Side-chain substitutions in a minibinder against a HEPN domain-containing protein

The starting design was a helical minibinder of 89 residues with no reliably predicted position on its target, a HEPN domain-containing protein from Gammaproteobacteria. Every structure and binding outcome described here was computed, and none was measured.

Target sequence: MGSNENLENLLRSGGLKAEPPDRKECEGLMRSAMDRLKDAQTASLSFASRFDLAYNAAHGLALTALRLSGFRSDKRYLVFQCLVHTADVSKVQVRLFALCHERRNLAEYEGYMDEDEALLAQLLESAAQLLARVQEQMGEL

Starting binder sequence: EDEEEREEKLEKLEKFLERVEKNEADFKKFLEEEEEELKKKKKKGGKGEDDEELKELKEELKAAKKLYKFFQREVKRLRKIIEKVKKEQ

This is the structural model for those sequences.
Amino acid sequence: MGSNENLENLLRSGGLKAEPPDRKECEGLMRSAMDRLKDAQTASLSFASRFDLAYNAAHGLALTALRLSGFRSDKRYLVFQCLVHTADVSKVQVRLFALCHERRNLAEYEGYMDEDEALLAQLLESAAQLLARVQEQMGEL
Amino acid sequence: EDEEEREEKLEKLEKFLERVEKNEADFKKFLEEEEEELKKKKKKGGKGEDDEELKELKEELKAAKKLYKFFQREVKRLRKIIEKVKKEQ
């Protein structure tokens, strides 16, 4: 219940928009994220492709958690920041997602990203943990 | 002209660097706070029933230190990119 107070503050400041949960939408978002995580483990794909798949899976799961909480945002960074409240994700994991978000944005300007396999492995592990939490939340509905 | 495009690219990159440096600084502060909490828990650990809490904090701190290295690398990487763009005359 304390987590909802922080989300309500973001709603009042305009960072979030209230929208009732939609089970079909959330199931679709979660399923899409699961497919992306599976595809991201395909070794024949380029690093950039695997990273993009893993990142978008994490974002989709974070958005699912936000939508299950009754909110919406089109600001990817904010969606990740809310995970402390929407999915009880640790601050360490939220900062990992923030780092990955910044690496993705940098790629737009640089055109290419050095191949940090250790970061990708950490992102995949954290996304898998997030998936498990979102699946649990979805089952309670 | 190419110089105008380069200047716009540099401006955007420096803005990203500022944001990444802020994230690094915030994470360093987070680590310092967690290390202080760990020290407090160790002081109490011989008396307390909080062994599970202490174990979780140690694991979280270990993960946080590992992740801090990624932030440090990102700052260094971005600085190198900016330097490279500046030398592209």
């Amino acid at each position: 219940m304390g987590s909802n107070e922080n989300l309500e503050n973001l709603l009042r400041s305009g960072g979030l928009k209230a929208e009732p949960p939609d089970r079909k939408e959330c199931e679709g978002l979660m399923r899409s994220a699961m497919d992306r995580l599976k595809d991201a483990q395909t070794a024949s794909l380029s690093f950039a492709s695997r990273f993009d798949l893993a990142y978008n899976a994490a974002h989709g799961l974070a958005l699912t958690a936000l939508r299950l909480s009754g909110f919406r945002s089109d600001k990817r960074y904010l969606v990740f920041q809310c995970l402390v409240h929407t999915a009880d994700v640790s601050k360490v994991q939220v900062r990992l997602f923030a780092l990955c978000h910044e690496r993705r944005n940098l790629a737009e300007y640089e055109g290419y990203m050095d191949e940090d396999e250790a970061l990708l492995a950490q992102l995949l592990e954290s996304a898998a943990q997030l998936l498990a939490r979102v699946q649990e939340q979805m089952g309670e509905l | 002209e190419d110089e105008e495009e380069r200047e716009e690219k540099l401006e955007k990159l420096e803005k990203f660097l500022e944001r990444v440096e802020k994230n690094e600084a915030d994470f360093k502060k987070f680590l310092e706070e967690e290390e202080e909490e760990l020290k407090k828990k160790k002081k109490k650990g011989g008396k307390g029933e909080d062994d599970e809490e202490l174990k979780e904090l140690k694991e979280e701190l270990k993960a946080a230190k590992k992740l801090y290295k990624f932030f440090q690398r990102e700052v260094k990487r971005l600085r190198k990119i900016i330097e490279k763009v500046k030398k592209e005359q």

Each round made substitutions in the binder and was compared with the parent, the best design up to that point.

Round 1 put valine in place of Phe71, in the binder's second helix, and the prediction was essentially unchanged. Neither the aromatic ring nor the smaller branched side chain gave a dependable pose, so Phe71 stayed.

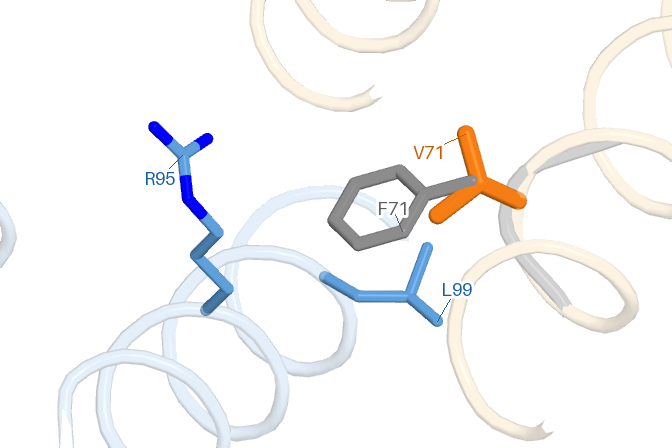
Valine in place of Phe71, with the old side chain in gray, the new one in orange, and target Arg95 and Leu99 in blue. Only one of the repeated predictions is pictured each time, with dashes for its possible hydrogen bonds; some don't hold up in repeat predictions, and the text doesn't count them.

Round 2 tried asparagine in place of Phe27, in the first helix, with no appreciable effect. The binder's placement remained uncertain, and the polar substitution was dropped.

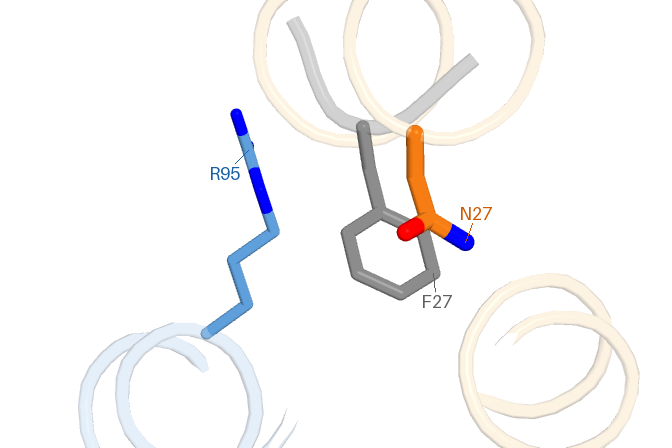
Asparagine in place of Phe27, shown with target Arg95.

In round 3, tyrosine in place of Asn23, also in the first helix, came out level with the parent. There was still no trustworthy interface to interpret, and the starting design remained the parent.

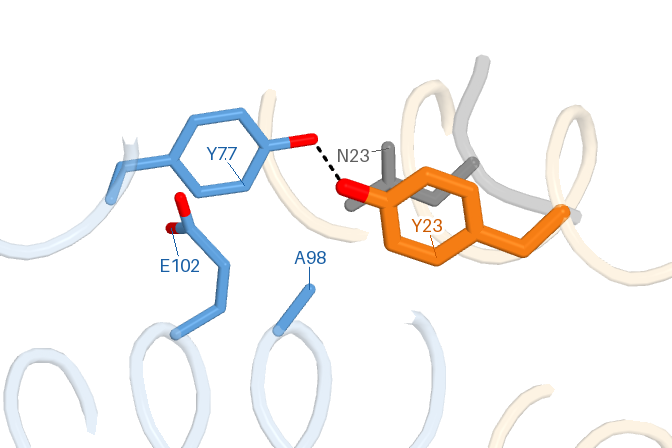
Tyrosine in place of Asn23, with target Tyr77, Ala98 and Glu102.

Round 4 put phenylalanine in place of Val20, in the first helix, and produced a large predicted gain. The binder now took a defined position, with the new ring against target Glu102 and Leu106. The larger side chain probably reached a nonpolar patch, formed by the leucine and the glutamate's carbon chain, that valine could not cover. Phe20 was carried forward.

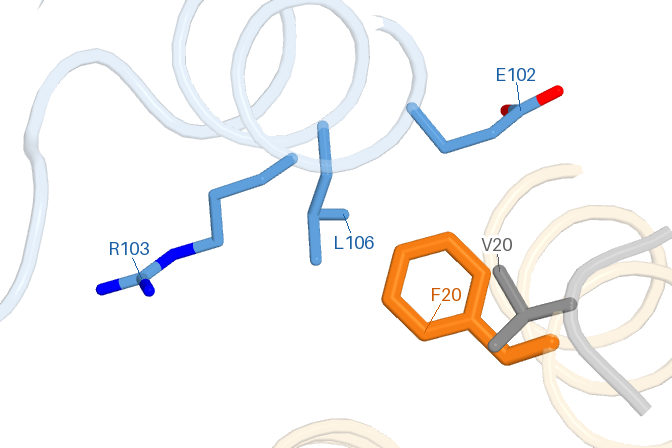
Phenylalanine in place of Val20, with target Glu102, Arg103 and Leu106.

Round 5 combined methionine in place of Glu8 with isoleucine in place of Leu67, and the modelled interface improved. Position 8, in the first helix, only grazed target Tyr109 in either form. In the second helix, Ile67 kept leucine's contacts with target Val92 and Leu96 but exchanged Arg95 for Gln122. Binder Ala64 and Phe71 gained packing on target Val92 and Arg95 respectively, while binder Lys66 lost its hydrogen bond to Gln122. This suggested a better fit along the second helix, although neither substitution was tested alone. Both were kept.

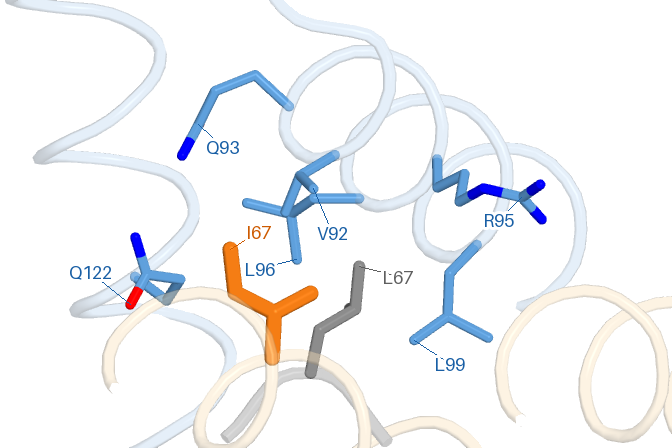
Isoleucine in place of Leu67, with target Val92, Arg95, Leu96 and Gln122.

Round 6 introduced tyrosine in place of both Phe30 and Phe70, giving a large predicted loss. In the first helix, Tyr30 still met target Val92 and added Lys91. In the second, Phe70 had rested on target Ala118, Leu119 and Gln122, whereas Tyr70 lay against Leu99 and Leu119 and hydrogen-bonded to Gln122. Neighboring contacts also rearranged. Burying polar hydroxyls may have been costly, but the effects of the two tyrosines could not be separated. Both were discarded.

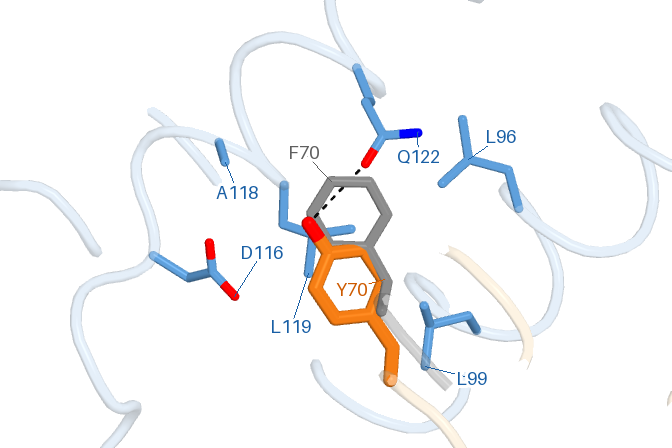
Tyrosine in place of Phe70, with target Leu99, Ala118, Leu119 and Gln122.

Round 7, with valine in place of Phe70 and lysine in place of Arg73 one turn along, was disfavored by the calculation. Valine touched target Ala118 and Leu119 but no longer reached Gln122, while lysine preserved arginine's salt bridge to target Asp116. Reduced packing at position 70 was a plausible cause, though the lysine may have contributed. The parent was retained.

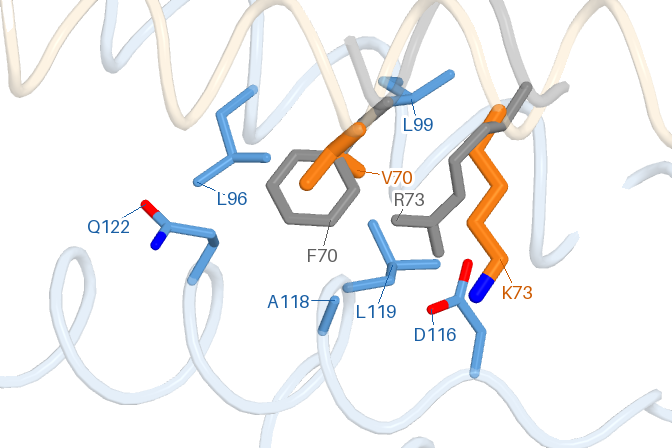
Valine in place of Phe70 and lysine in place of Arg73, with target Asp116, Ala118, Leu119 and Gln122.

In round 8, threonine in place of Lys12 made little difference and was not adopted. Both side chains leaned from the first helix onto target Tyr109, so this contact seemed not to need lysine's length or charge.

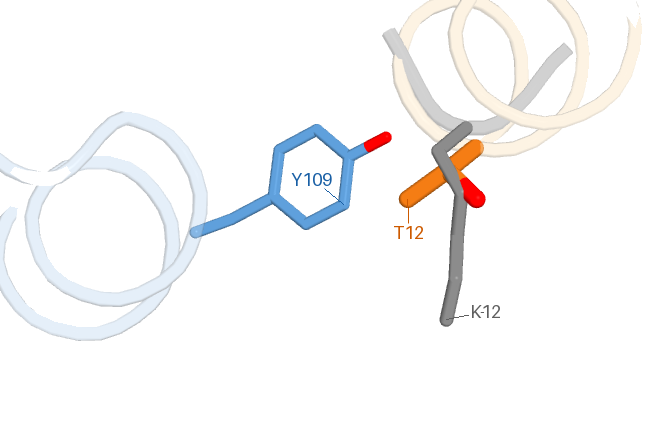
Threonine in place of Lys12, shown with target Tyr109.

Methionine in place of Asn23, in round 9, was predicted to boost binding. Asparagine had only brushed target Arg95, but methionine lay across target Ala98, Leu99 and Glu102, and binder Phe30 gained contact with Arg95. The flexible, nonpolar chain probably extended the hydrophobic patch beside binder Phe20. The earlier tyrosine here offered no fair comparison, since that binder had no settled pose. Met23 joined the parent.

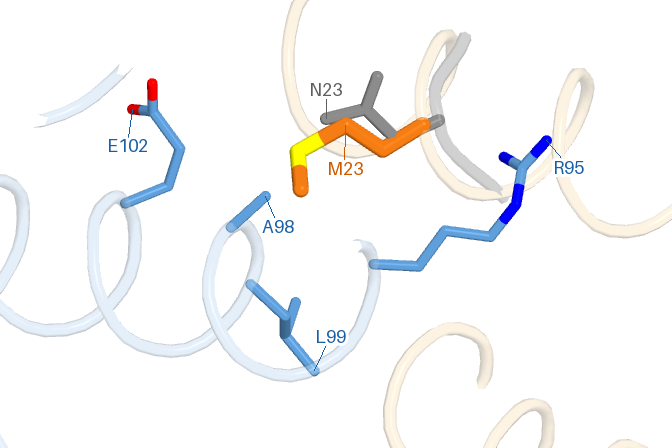
Methionine in place of Asn23, with target Arg95, Ala98, Leu99 and Glu102.

Round 10 paired tryptophan in place of Phe70 with isoleucine in place of Arg73, and the modelled interface deteriorated sharply. Tryptophan kept phenylalanine's partners, added target Leu99 and hydrogen-bonded to target Asp116. Isoleucine gave up the salt bridge to Asp116 and found no lasting partner. Binder Phe20, Met23 and Phe27 each lost some packing. The bulky ring may have displaced the first helix, the missing charge may have mattered, or both. Neither substitution was kept.

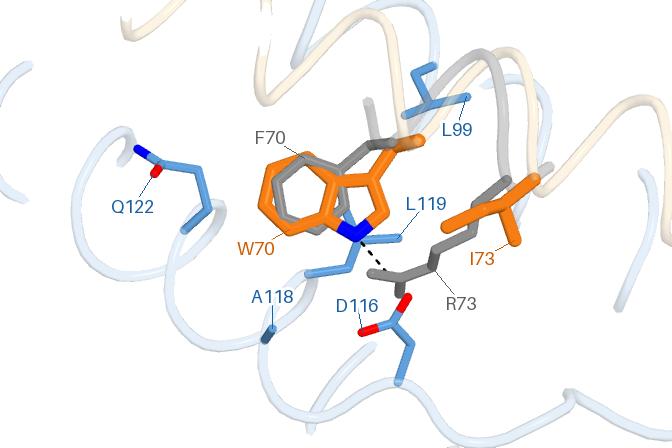
Tryptophan in place of Phe70 and isoleucine in place of Arg73, with target Leu99, Asp116, Ala118, Leu119 and Gln122.

Round 11 tested tyrosine in place of Ile67 and returned a predicted loss. Tyrosine retained the contacts with target Val92, Leu96 and Gln122 and added hydrogen bonds to Gln93 and Gln122, but binder Ala64 came away from Val92. The ring was perhaps too large for close helix packing, a cost that the hydrogen bonds apparently did not repay. Ile67 stayed.

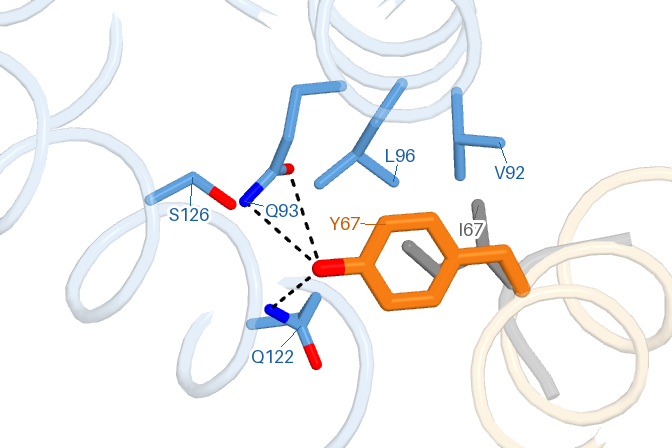
Tyrosine in place of Ile67, with target Val92, Gln93, Leu96 and Gln122.

Arginine in place of Lys9, in round 12, was neutral in the calculation. Lysine, early in the first helix, had skimmed target Tyr109, while arginine formed a salt bridge with target Glu110. Ion pairs at an interface's edge compete with water, which may explain the lack of benefit. Lys9 was retained.

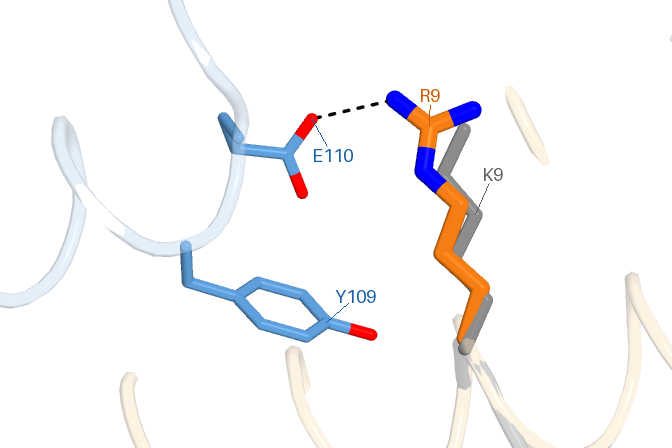
Arginine in place of Lys9, with target Tyr109 and Glu110.

Round 13 again put asparagine in place of Phe27, and this time it was predicted to diminish binding. The ring had covered target Val92 and Arg95, whereas asparagine hardly reached Arg95, and binder Met23 lost contact with target Leu99. The same substitution had probably been harmless in round 2 because there was no established interface to disrupt. Phe27 stayed.

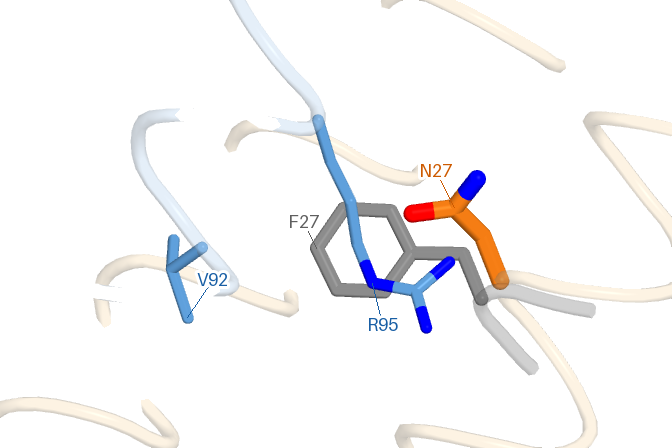
Asparagine in place of Phe27, with target Val92 and Arg95.

In round 14, threonine in place of Arg19 left the prediction about where it was. A salt bridge from the first helix to target Glu102 became simple packing on that residue, suggesting that the charge pair was dispensable. The parent was unchanged.

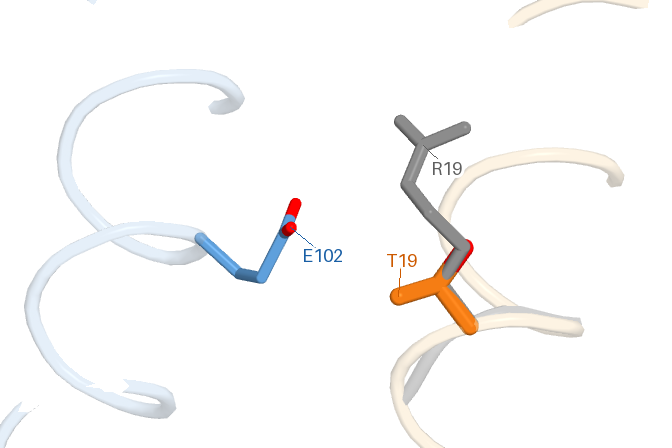
Threonine in place of Arg19, shown with target Glu102.

Round 15 put leucine in place of Phe70, with neither a predicted gain nor a loss. Leucine met target Ala118, Leu119 and Gln122, just as phenylalanine had. The position therefore appeared to need nonpolar reach more than an aromatic ring. Phe70 remained in the parent.

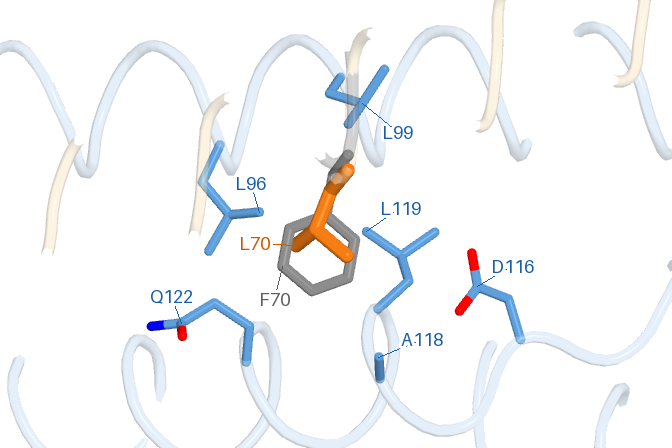
Leucine in place of Phe70, with target Ala118, Leu119 and Gln122.

Tyrosine in place of Glu74, in round 16, roughly matched the parent and was set aside. From the second helix, glutamate had touched target Leu99 and formed a salt bridge with Arg103, while sitting near the similarly charged Asp116. Tyrosine packed against target Leu99, Arg103, Met113 and Leu119 and hydrogen-bonded to Arg103 and Asp116. The added packing and relieved repulsion may simply have balanced the lost salt bridge.

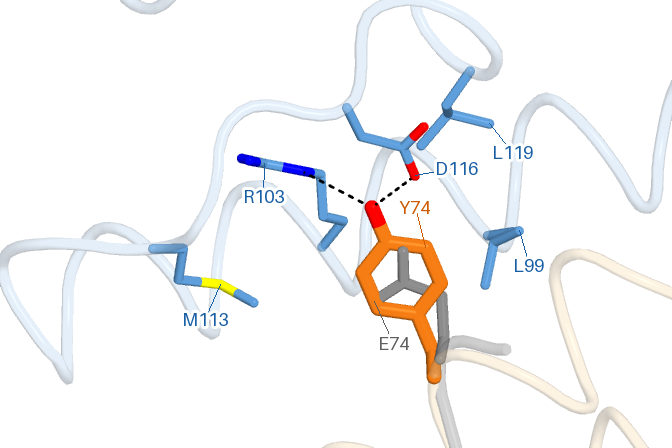
Tyrosine in place of Glu74, with target Leu99, Arg103, Met113, Asp116 and Leu119.

Round 17 combined phenylalanine in place of Leu13 with lysine in place of Arg77, and the calculation showed no clear preference. In the first helix, Phe13 added target Leu106 to leucine's contact with Tyr109. In the second, Lys77 kept the salt bridge to target Asp116 and added one to Asp114, still close to the positive Arg103. The contacts did not explain why these additions brought no benefit, and neither substitution was carried forward.

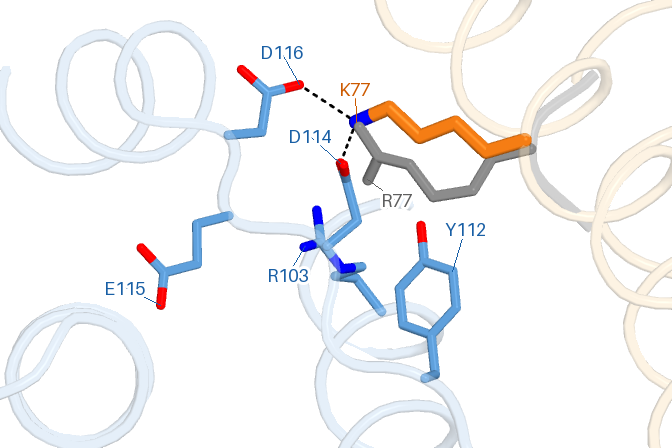
Lysine in place of Arg77, with target Arg103, Asp114 and Asp116.

Round 18 put leucine in place of Phe16, and the modelled interface deteriorated. This first-helix ring had spanned target Asn105, Leu106 and Tyr109, but leucine reached only Asn105. Binder Lys12, Phe27 and Leu78 also lost packing. Unlike position 70, this site seemed to need the broad face of a ring, and Phe16 was retained.

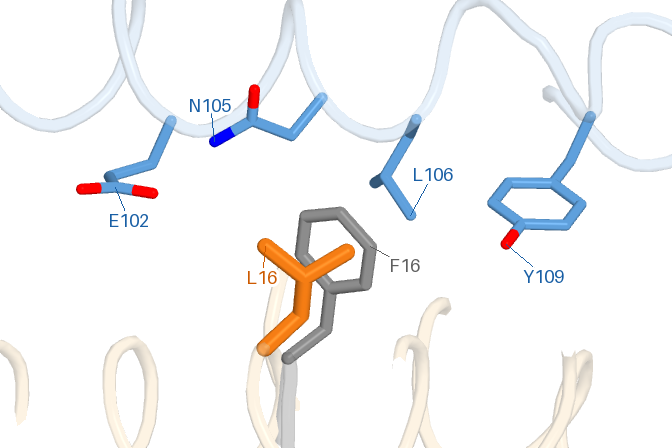
Leucine in place of Phe16, with target Asn105, Leu106 and Tyr109.

The best design overall was the parent established in round 9, carrying Met8, Phe20, Met23 and Ile67. It showed a large predicted gain over the start and had a confidently modelled interface.

Final binder sequence: EDEEEREMKLEKLEKFLERFEKMEADFKKFLEEEEEELKKKKKKGGKGEDDEELKELKEELKAAKKIYKFFQREVKRLRKIIEKVKKEQ

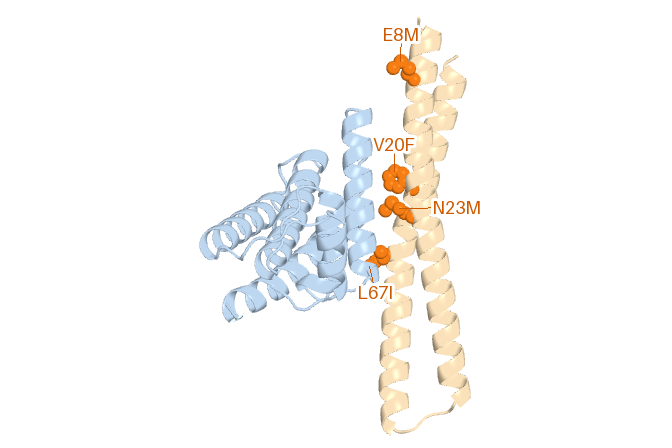
The whole final complex, with the target in pale blue, the binder in pale orange and the side chains that differ from the start as orange spheres.

Against this target, the predictions favored a continuous nonpolar stripe on the binder's first helix, laid along the target helix from Val92 to Tyr109. Binder Phe20 on target Glu102 and Leu106 established the pose, flexible Met23 extended the patch, and the rings of Phe16 and Phe27 outperformed their smaller replacements, with Phe30 continuing the stripe. On the second helix, the preferred arrangement was compact Ile67 against target Val92 and Leu96, with phenylalanine or leucine at position 70 against target Ala118, Leu119 and Gln122. Binder Arg73 and Arg77 paired with target Asp116, and binder Glu74 with target Arg103, although no round showed any one of these charges to be essential.

The calculation disfavored shrinking Phe16 or Phe27 in the docked binder and placing tyrosine at position 67. It also disfavored the paired substitutions that put valine, tyrosine or tryptophan at position 70. Binder positions 9, 12, 13, 19, 74 and 77 tolerated the alternatives tried. Overall, the predictions favored well-sized hydrophobic side chains in the core of the interface over additional hydrogen bonds or salt bridges.